Mutating a nanobody against a Veillonella N-acetyltransferase

The target is an N-acetyltransferase from Veillonella sp., possibly just one domain of it: MLDLIITVHDEANVGEIHAYTQDNVLAGRITYVKNDAHHITIEHTYVEEAFNGQGVGGQLVKAAIEYCEANNIKITPVCPYVVHYFEKHADEVASVLYK

The starting binder is a nanobody, numbered sequentially along its chain: QVQLQESGGGLVQAGGSLRLSCAASGRTSRSAAMGWFRQAPGKEREFVTAINWIGGSTNYADSVKGRFTISRDNAKNTAYLQMNSLKPEDTAVYYCAGSFGESPTSEEEFTYWGQGTQVTVSS

Predicted complex (target, then binder):
Amino acid sequence: MLDLIITVHDEANVGEIHAYTQDNVLAGRITYVKNDAHHITIEHTYVEEAFNGQGVGGQLVKAAIEYCEANNIKITPVCPYVVHYFEKHADEVASVLYK
Amino acid sequence: QVQLQESGGGLVQAGGSLRLSCAASGRTSRSAAMGWFRQAPGKEREFVTAINWIGGSTNYADSVKGRFTISRDNAKNTAYLQMNSLKPEDTAVYYCAGSFGESPTSEEEFTYWGQGTQVTVSS
């Protein structure tokens, strides 16, 4: 499993979660829009081609869950990768799934 | 979830040194920054220092500049606080914290917190 460093770039209405290698190479990112202070919609997941098949997408989703849990934020998944993740990992995502 | 565990606290004489460690464990990814806060009896918890994993930039509170050094060991997923030239006013519970921000300095910017380790500096 890649040893990734997560940054969150939270703006007024949108944000991104980035995953970097220890050498400061971007491996992937999630983009989201902020529905309100306690609700985001995850729109896109990008994994850099060089990092395909190395678990980057899953690490990004887990980081999003951890960040949102810590900040009392609920998630509406729209990105197909994240929708599938939420469907497969219902117990893990229950704390952050927006109804 | 990410668990943070501090160690290395204890009793030391003024002018002495201690090295605190903060080991991060739990799921998969690490936050972009790790830092240290401290809380003396009867006071608000205050920022001490933080280090960014990417690029390694550091920030220090004025009260500890030149005496404290923060570092990280990426392989061990551990942050360290080297405390030199300790003074009685450095007596506090020291908390390790993790942030997804790149240059965090306030409590609100930190997502994960340890349980704290006591540092007591005798005169």

Nothing here is measured in a lab, so every structure and every outcome is a computed prediction.

Q: Trial 1 makes S31→I in the binder's CDR1, where the serine only grazes target I5 and I6. What does this do to predicted binding?

A: It greatly impairs predicted binding, and the starting design remains the baseline, the best design so far. No reliable complex emerges. A bulkier side chain may not fit so close to the target strand.

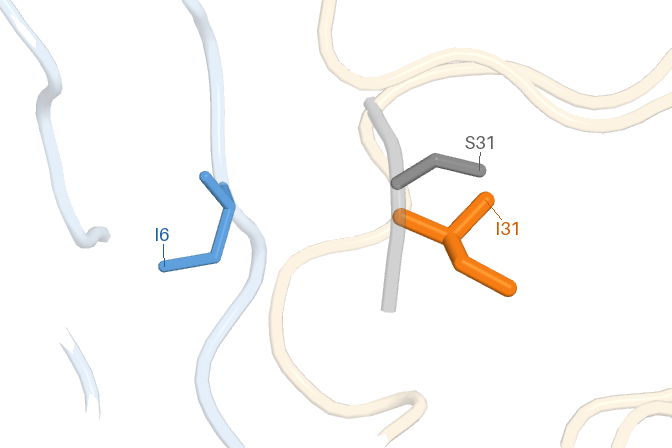
S31→I near target I6, overlaid on the baseline pose, with the old side chain gray, the new one orange and target residues blue. Only one of the repeated predictions is pictured each time, with dashes for its possible hydrogen bonds; the discussion ignores those that don't recur across predictions.

Q: Trial 2 combines R30→A, S31→L and A32→G in CDR1. R30 forms a salt bridge with target D3, touches I5 and hydrogen-bonds backbone to backbone with L4 and I6. S31 grazes target I5 and I6, while A32 bonds to the I6 backbone and touches T7. Is a gain in affinity predicted?

A: No, predicted affinity falls sharply, and the baseline stays. The binder cannot be placed with confidence. Crowding at position 31 or a looser backbone at glycine could contribute.

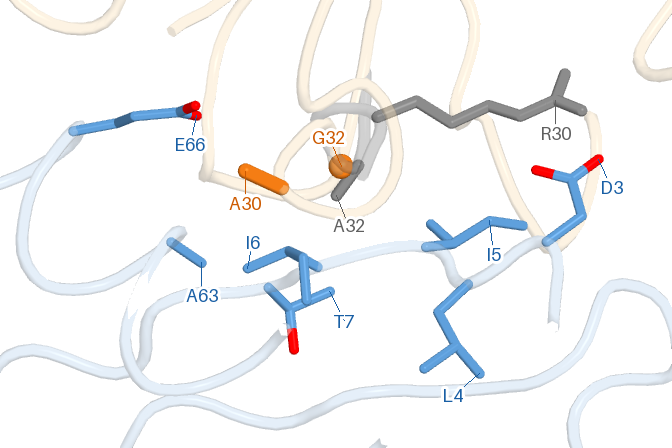
R30→A and A32→G overlaid on the baseline pose, near target D3 through T7.

Q: Trial 3 makes R27→G, S29→R and A32→P in CDR1. R27 skims target E66, S29 rests on I6, and A32 pairs with the I6 backbone and touches T7. Is this variant predicted to bind worse than the baseline?

A: Yes, much worse, and it is dropped without a dependable pose. Proline lacks a backbone NH and might disrupt the pairing, though the other mutations could also matter.

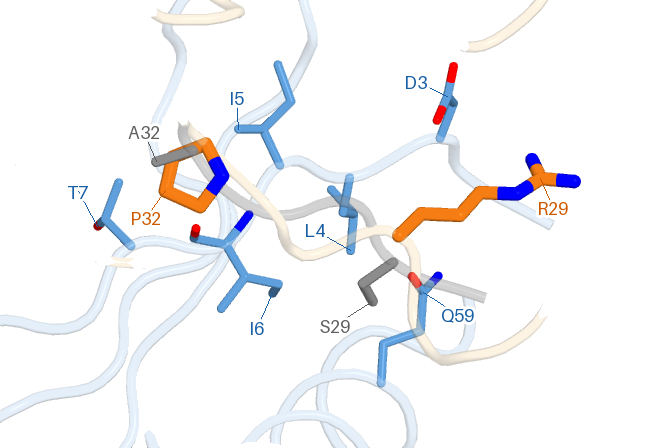
A32→P and S29→R overlaid on the baseline pose, near target D3 through T7 and Q59.

Q: Trial 4 combines I54→L in CDR2 with F100→Y and G101→F in CDR3. I54 touches target I5, Y20 and N24. F100 lies against target I6, V8 and Y67 and bonds to the V8 backbone, while G101 has no lasting contact. Should we expect a gain in binding?

A: Yes, predicted binding improves, and this becomes the baseline. Y100 keeps the old contacts, reaches target A63 and hydrogen-bonds to E66. F101 covers target V8, D10 and Y67, while L54 keeps I5 and Y20 but leaves N24. Fuller aromatic coverage between strand and helix plausibly helps, but no single mutation can be credited.

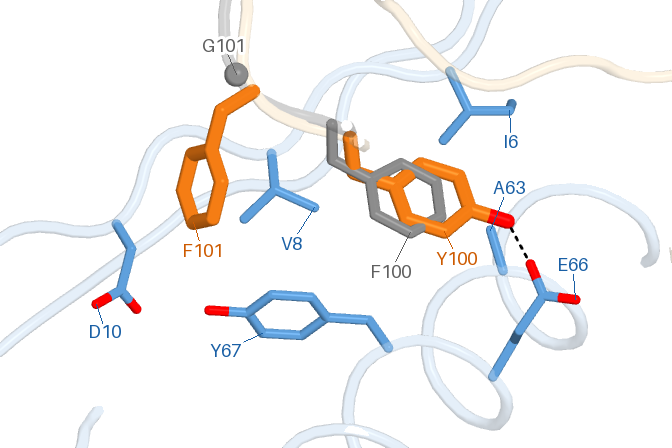
F100→Y and G101→F with target I6, V8, D10, A63, E66 and Y67.

Q: Trial 5 makes R30→L in CDR1. The arginine has a salt bridge to target D3 and backbone hydrogen bonds to L4 and I6, and touches I5. Is the mutation predicted to be neutral?

A: No, it is predicted to be highly beneficial and joins the baseline. L30 keeps the backbone bonds but gives up the salt bridge and the I5 contact. Binder N74 settles against target Q22, and binder F101 leaves D10. These contacts do not explain the gain, although an exposed salt bridge can be worth little when water competes for both charges.

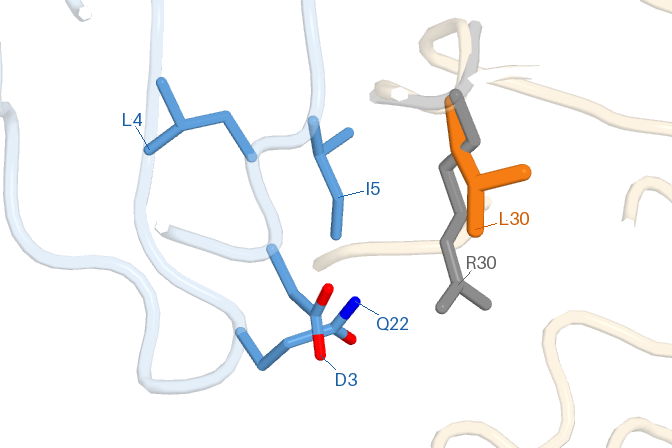
R30→L with target D3, L4, I5 and Q22.

Q: Trial 6 makes E109→L at a CDR3 position with no lasting target contact. How does predicted affinity respond?

A: Predicted affinity decreases, so the baseline keeps E109. Leucine also stays clear of the target, and the contacts offer no explanation.

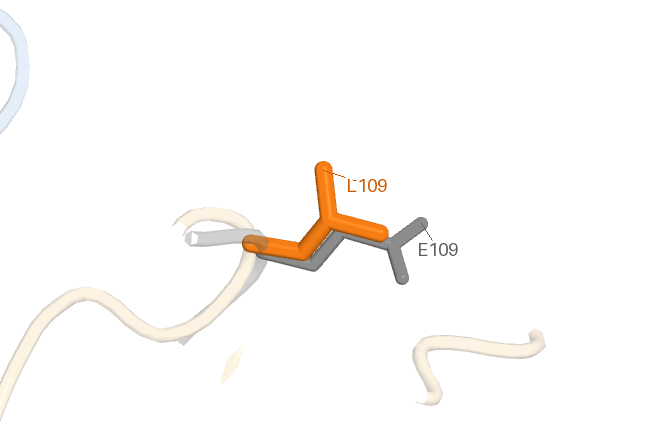
E109→L, with no target residue near enough to draw.

Q: Trial 7 combines W53→Y in CDR2 with Y100→M and T111→Y in CDR3. W53 touches target I5. Y100 nestles among target I6, V8, A63 and Y67, bonding to E66 and the V8 backbone, and T111 rests on E66 and A70. What happens to modelled binding?

A: Modelled binding is severely impaired, and the baseline stands. No trustworthy pose results. Methionine lacks the ring and hydroxyl of Y100, and a tyrosine at 111 might crowd the target helix.

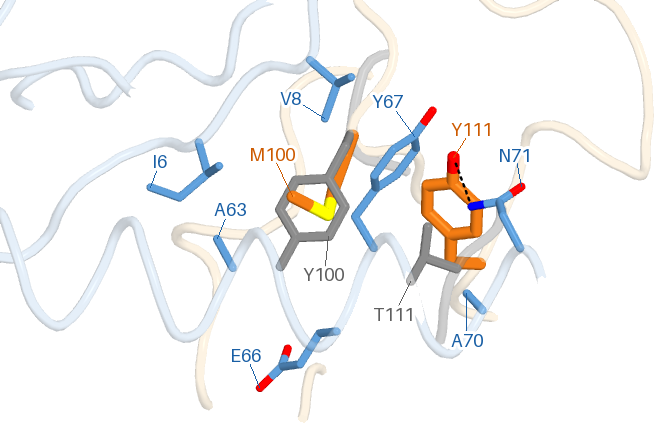
Y100→M and T111→Y with target I6, V8, A63, E66, Y67, A70 and N71.

Q: Trial 8 makes L54→N in CDR2, where the leucine lies against target I5 and Y20. Does this raise predicted affinity?

A: No, it greatly reduces predicted affinity and is set aside. N54 holds no steady contact. Binder L30 and A32 lose their backbone bonds to target I6, and binder N74 loses its hydrogen bond to Q22, although new contacts form with Q22 and T7. A nonpolar side chain here probably helps keep the neighbouring CDR1 aligned.

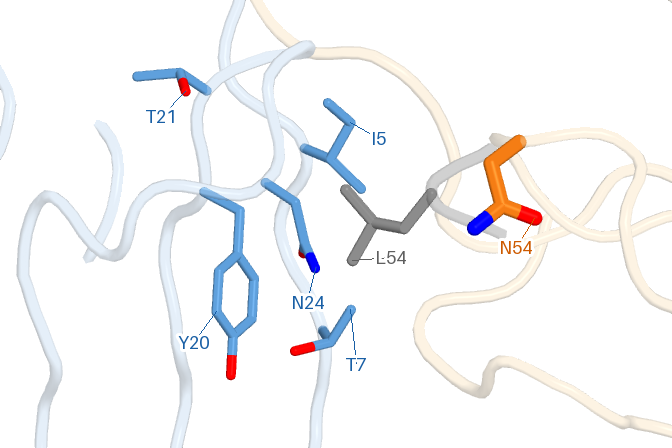
L54→N with target I5, T7, Y20, T21 and N24.

Q: Trial 9 makes R27→W, S29→D and A32→L in CDR1. R27 now forms a salt bridge with target E66, S29 touches L4, and A32 pairs with I6 and touches T7. Is predicted binding worse than the baseline's?

A: Yes, far worse, so none is kept. The pose is too uncertain to read. Losing the salt bridge, putting a charge beside target L4 and crowding the strand are all possible causes.

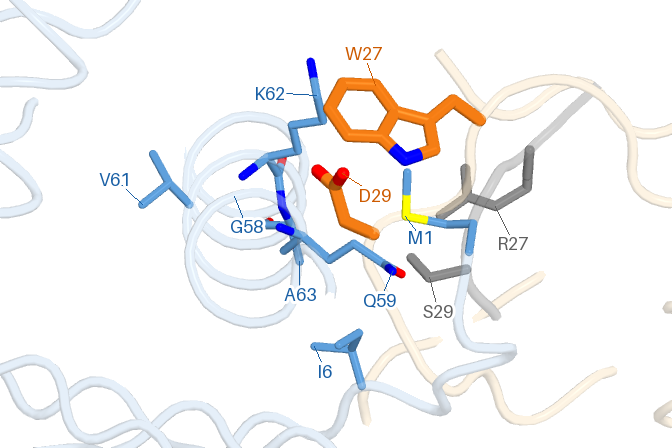
S29→D and R27→W overlaid on the baseline pose, near target M1, I6, Q59 and K62.

Q: Trial 10 makes Y100→W, E102→D and Y112→L in CDR3. Y100 sits between the target's V8 strand and Y67 helix, bonding to V8 and E66. E102 brushes target T7 and H9, and Y112 brushes E66. Should this count as a predicted gain in binding?

A: No, it loses much of its predicted binding, and the baseline holds. No convincing complex forms. Tryptophan may fit the tyrosine's site poorly, but it is not tested alone.

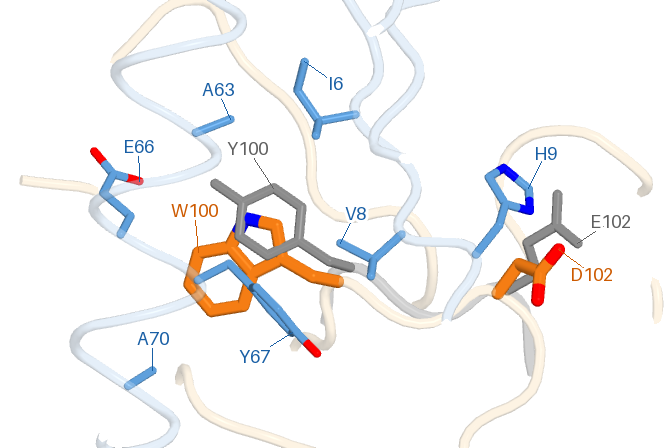
Y100→W and E102→D with target I6, V8, H9, A63, E66 and Y67.

Q: Trial 11 combines L30→Y in CDR1 with Y100→V and F101→P in CDR3. L30 pairs with the backbone of target L4 and I6, Y100 bridges strand and helix, and F101 covers target V8 and Y67. Is the expected effect neutral?

A: No, it is predicted to be very detrimental, and the variant is discarded. Its placement is uncertain. Removing both CDR3 rings probably strips much of the nonpolar packing.

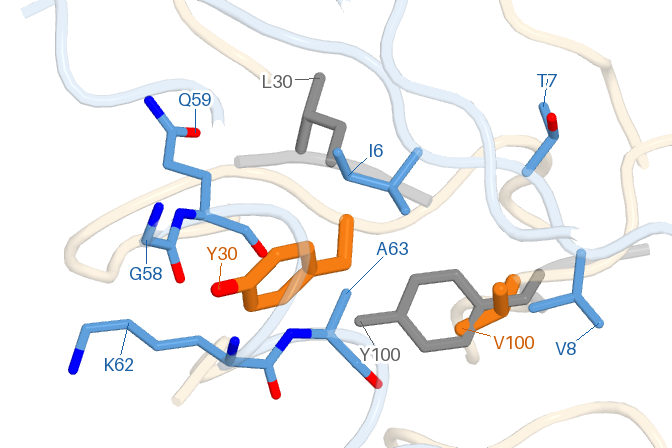
Y100→V and L30→Y overlaid on the baseline pose, near target I6, T7, V8, K62 and A63.

Q: Trial 12 combines A33→S in CDR1 with E109→L and F110→Y in CDR3. None of the old residues steadily touches the target. What is the effect on computed affinity?

A: Computed affinity increases, and all three mutations enter the baseline. The new residues also make no steady contact, but binder F101 regains target D10. Since E109→L alone is unfavorable, one or both companions appear to make the difference, perhaps by adjusting the loops. The contacts leave the mechanism open.

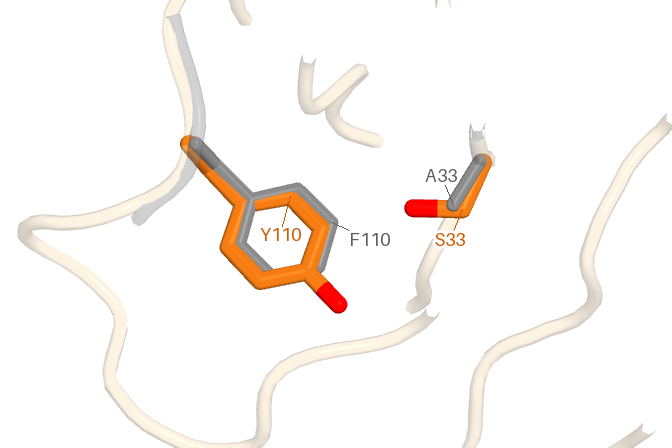
A33→S and F110→Y, with no target residue near enough to draw.

Q: Trial 13 combines S29→T in CDR1 with T111→N and Y112→F in CDR3. S29 touches target I6, T111 rests on E66 and A70, and Y112 skims E66. What do these do to predicted binding?

A: They impair predicted binding heavily and are not kept. T29 adds target L4 and Q59, N111 trades its packing for a hydrogen bond to N71, and F112 grazes A70. Meanwhile binder Y100 leaves target A63 and binder F101 leaves Y67. A looser hold on the helix may outweigh the additions.

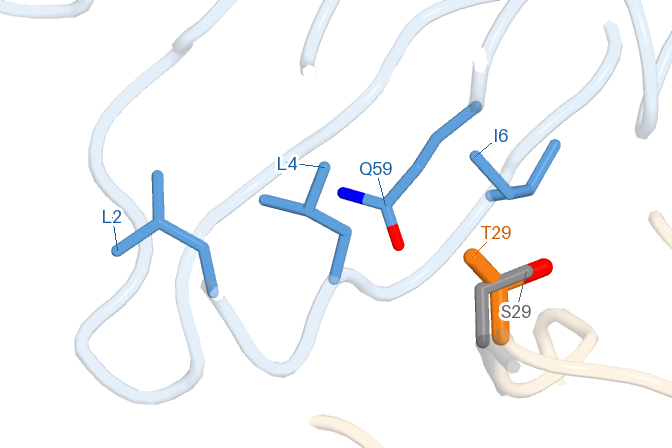
S29→T with target L2, L4, I6 and Q59.

Q: Trial 14 makes S31→N in CDR1, where serine lightly touches target I5 and I6. Is affinity predicted to improve?

A: No, predicted affinity drops steeply, so S31 stays. N31 makes the same light contacts, while binder Y112 gains a hydrogen bond to target E66 and binder T111 slips off it. That hardly explains the loss. As isoleucine also fares badly, size may matter more than polarity here.

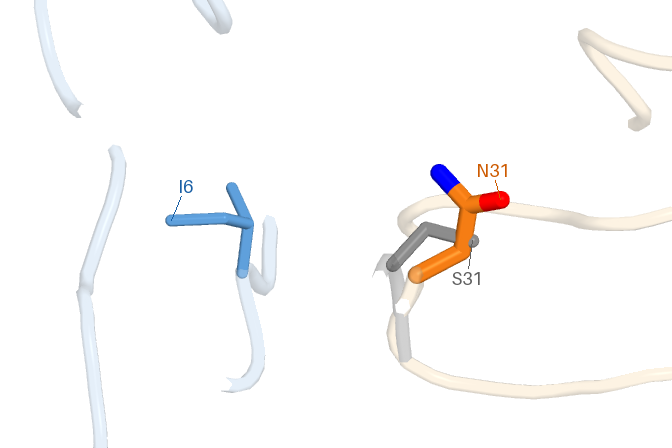
S31→N beside target I6.

Q: Trial 15 makes T28→L, L54→M and Y100→W, one in each CDR. T28 brushes target Q59 and K62, L54 lies against I5, Y20, Q22 and N24, and Y100 bridges V8 and the helix. Is this a worse predicted binder than the baseline?

A: Yes, by a wide margin, and the baseline is unchanged. There is no credible pose. Y100→W is shared with trial 10, which casts suspicion on it without isolating it.

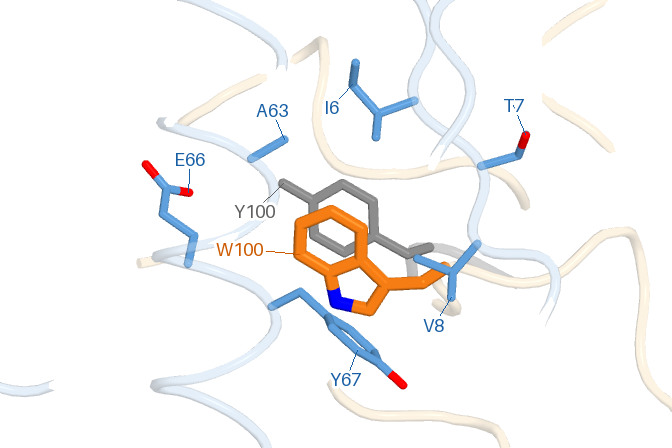
Y100→W with target I6, T7, V8, A63, E66 and Y67.

Q: Trial 16 combines R27→L and T28→L in CDR1 with Y100→Q in CDR3. R27 and Y100 both bond to target E66, Y100 also fills the space by V8 and Y67, and T28 skims Q59 and K62. Should we expect this variant to gain binding?

A: No, the predicted loss is large, and the variant is dropped. It cannot be positioned reliably. Losing the arginine's charge and the tyrosine's ring together may be too costly.

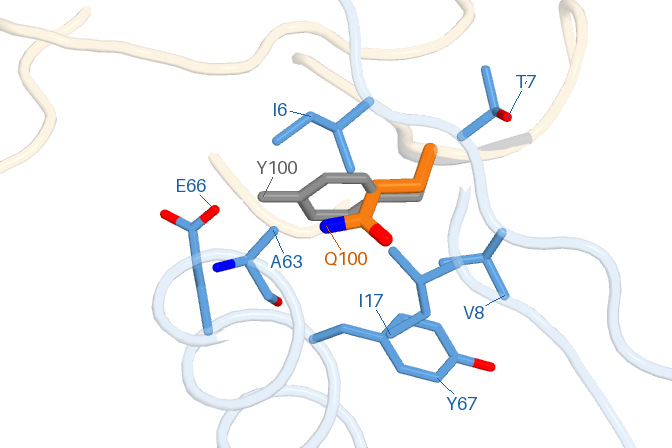
Y100→Q overlaid on the baseline pose, near target I6, V8, A63, E66 and Y67.

Q: Trial 17 makes S31→P, L54→F and Y112→W, one in each CDR. S31 grazes target I5 and I6, L54 meets I5, Y20, Q22 and N24, and Y112 brushes E66. Is this neutral for modelled binding?

A: No, modelled binding suffers greatly, and the baseline remains. The pose is unreliable. Proline could distort the CDR1 backbone, or the larger rings may not fit.

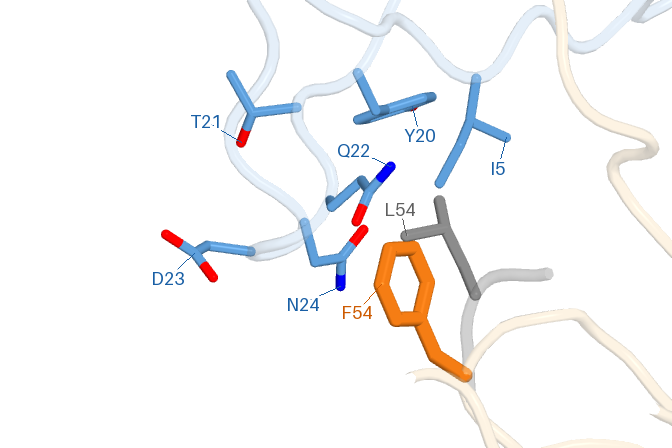
L54→F with target I5 and Y20 through N24.

Q: Trial 18 combines L30→R in CDR1 with Y100→L and Y112→H in CDR3. L30 pairs with target L4 and I6 and touches I5. Y100 packs against target I6, V8, A63 and Y67 and bonds to V8 and E66, which Y112 skims. How is predicted affinity affected?

A: Predicted affinity decreases greatly, and the baseline is retained. R30 restores the salt bridge to target D3. L100 loses target A63 and the E66 hydrogen bond, while H112 bonds to E66 and binder T111 leaves it. The result fits the earlier preference for leucine at 30, though the CDR3 mutations may contribute too.

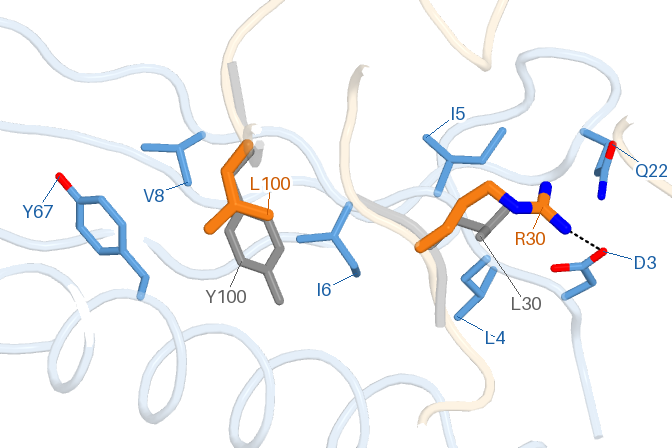
Y100→L and L30→R with target D3, L4, I5, I6, V8, Q22 and Y67.

The best design overall comes from trial 12 and carries R30→L, A33→S, I54→L, F100→Y, G101→F, E109→L and F110→Y. It is predicted to bind far better than the start, with a confidently modelled interface.

Its sequence is: QVQLQESGGGLVQAGGSLRLSCAASGRTSLSASMGWFRQAPGKEREFVTAINWLGGSTNYADSVKGRFTISRDNAKNTAYLQMNSLKPEDTAVYYCAGSYFESPTSEELYTYWGQGTQVTVSS

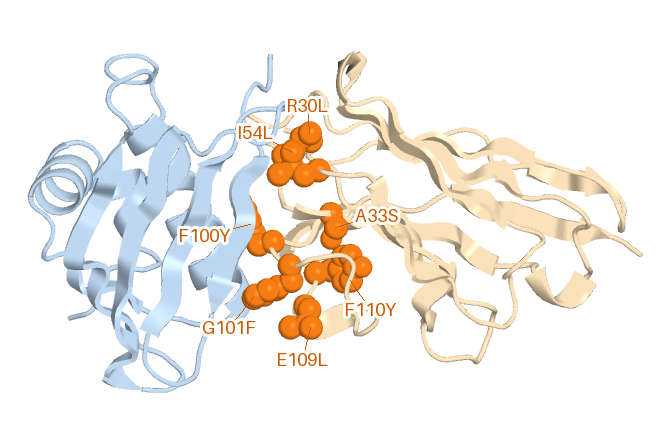
The final complex, with the target pale blue, the binder pale orange and side chains that differ from the start as orange spheres.

Against this target, the predictions favor a CDR1 whose backbone pairs with target L4 and I6 through binder positions 30 and 32. Leucine is preferred to arginine at 30, despite the salt bridge arginine offers, and a small serine suits 31. Binder W53 and L54 supply nonpolar packing on target I5, with L54 extending to Y20 and binder N74 hydrogen-bonding to Q22 nearby.

In CDR3, the favored designs lay aromatic Y100 and F101 across target V8 and Y67. Binder Y100 and R27 bond to target E66, and the compact T111 rests against E66 and A70. The clearest things to avoid, each tested alone, are a larger residue at 31, polar asparagine at 54, and L109 without the accompanying mutations at 33 and 110. The predictions also disfavor every variant that replaces A32 or Y100, although those always carry other mutations as well.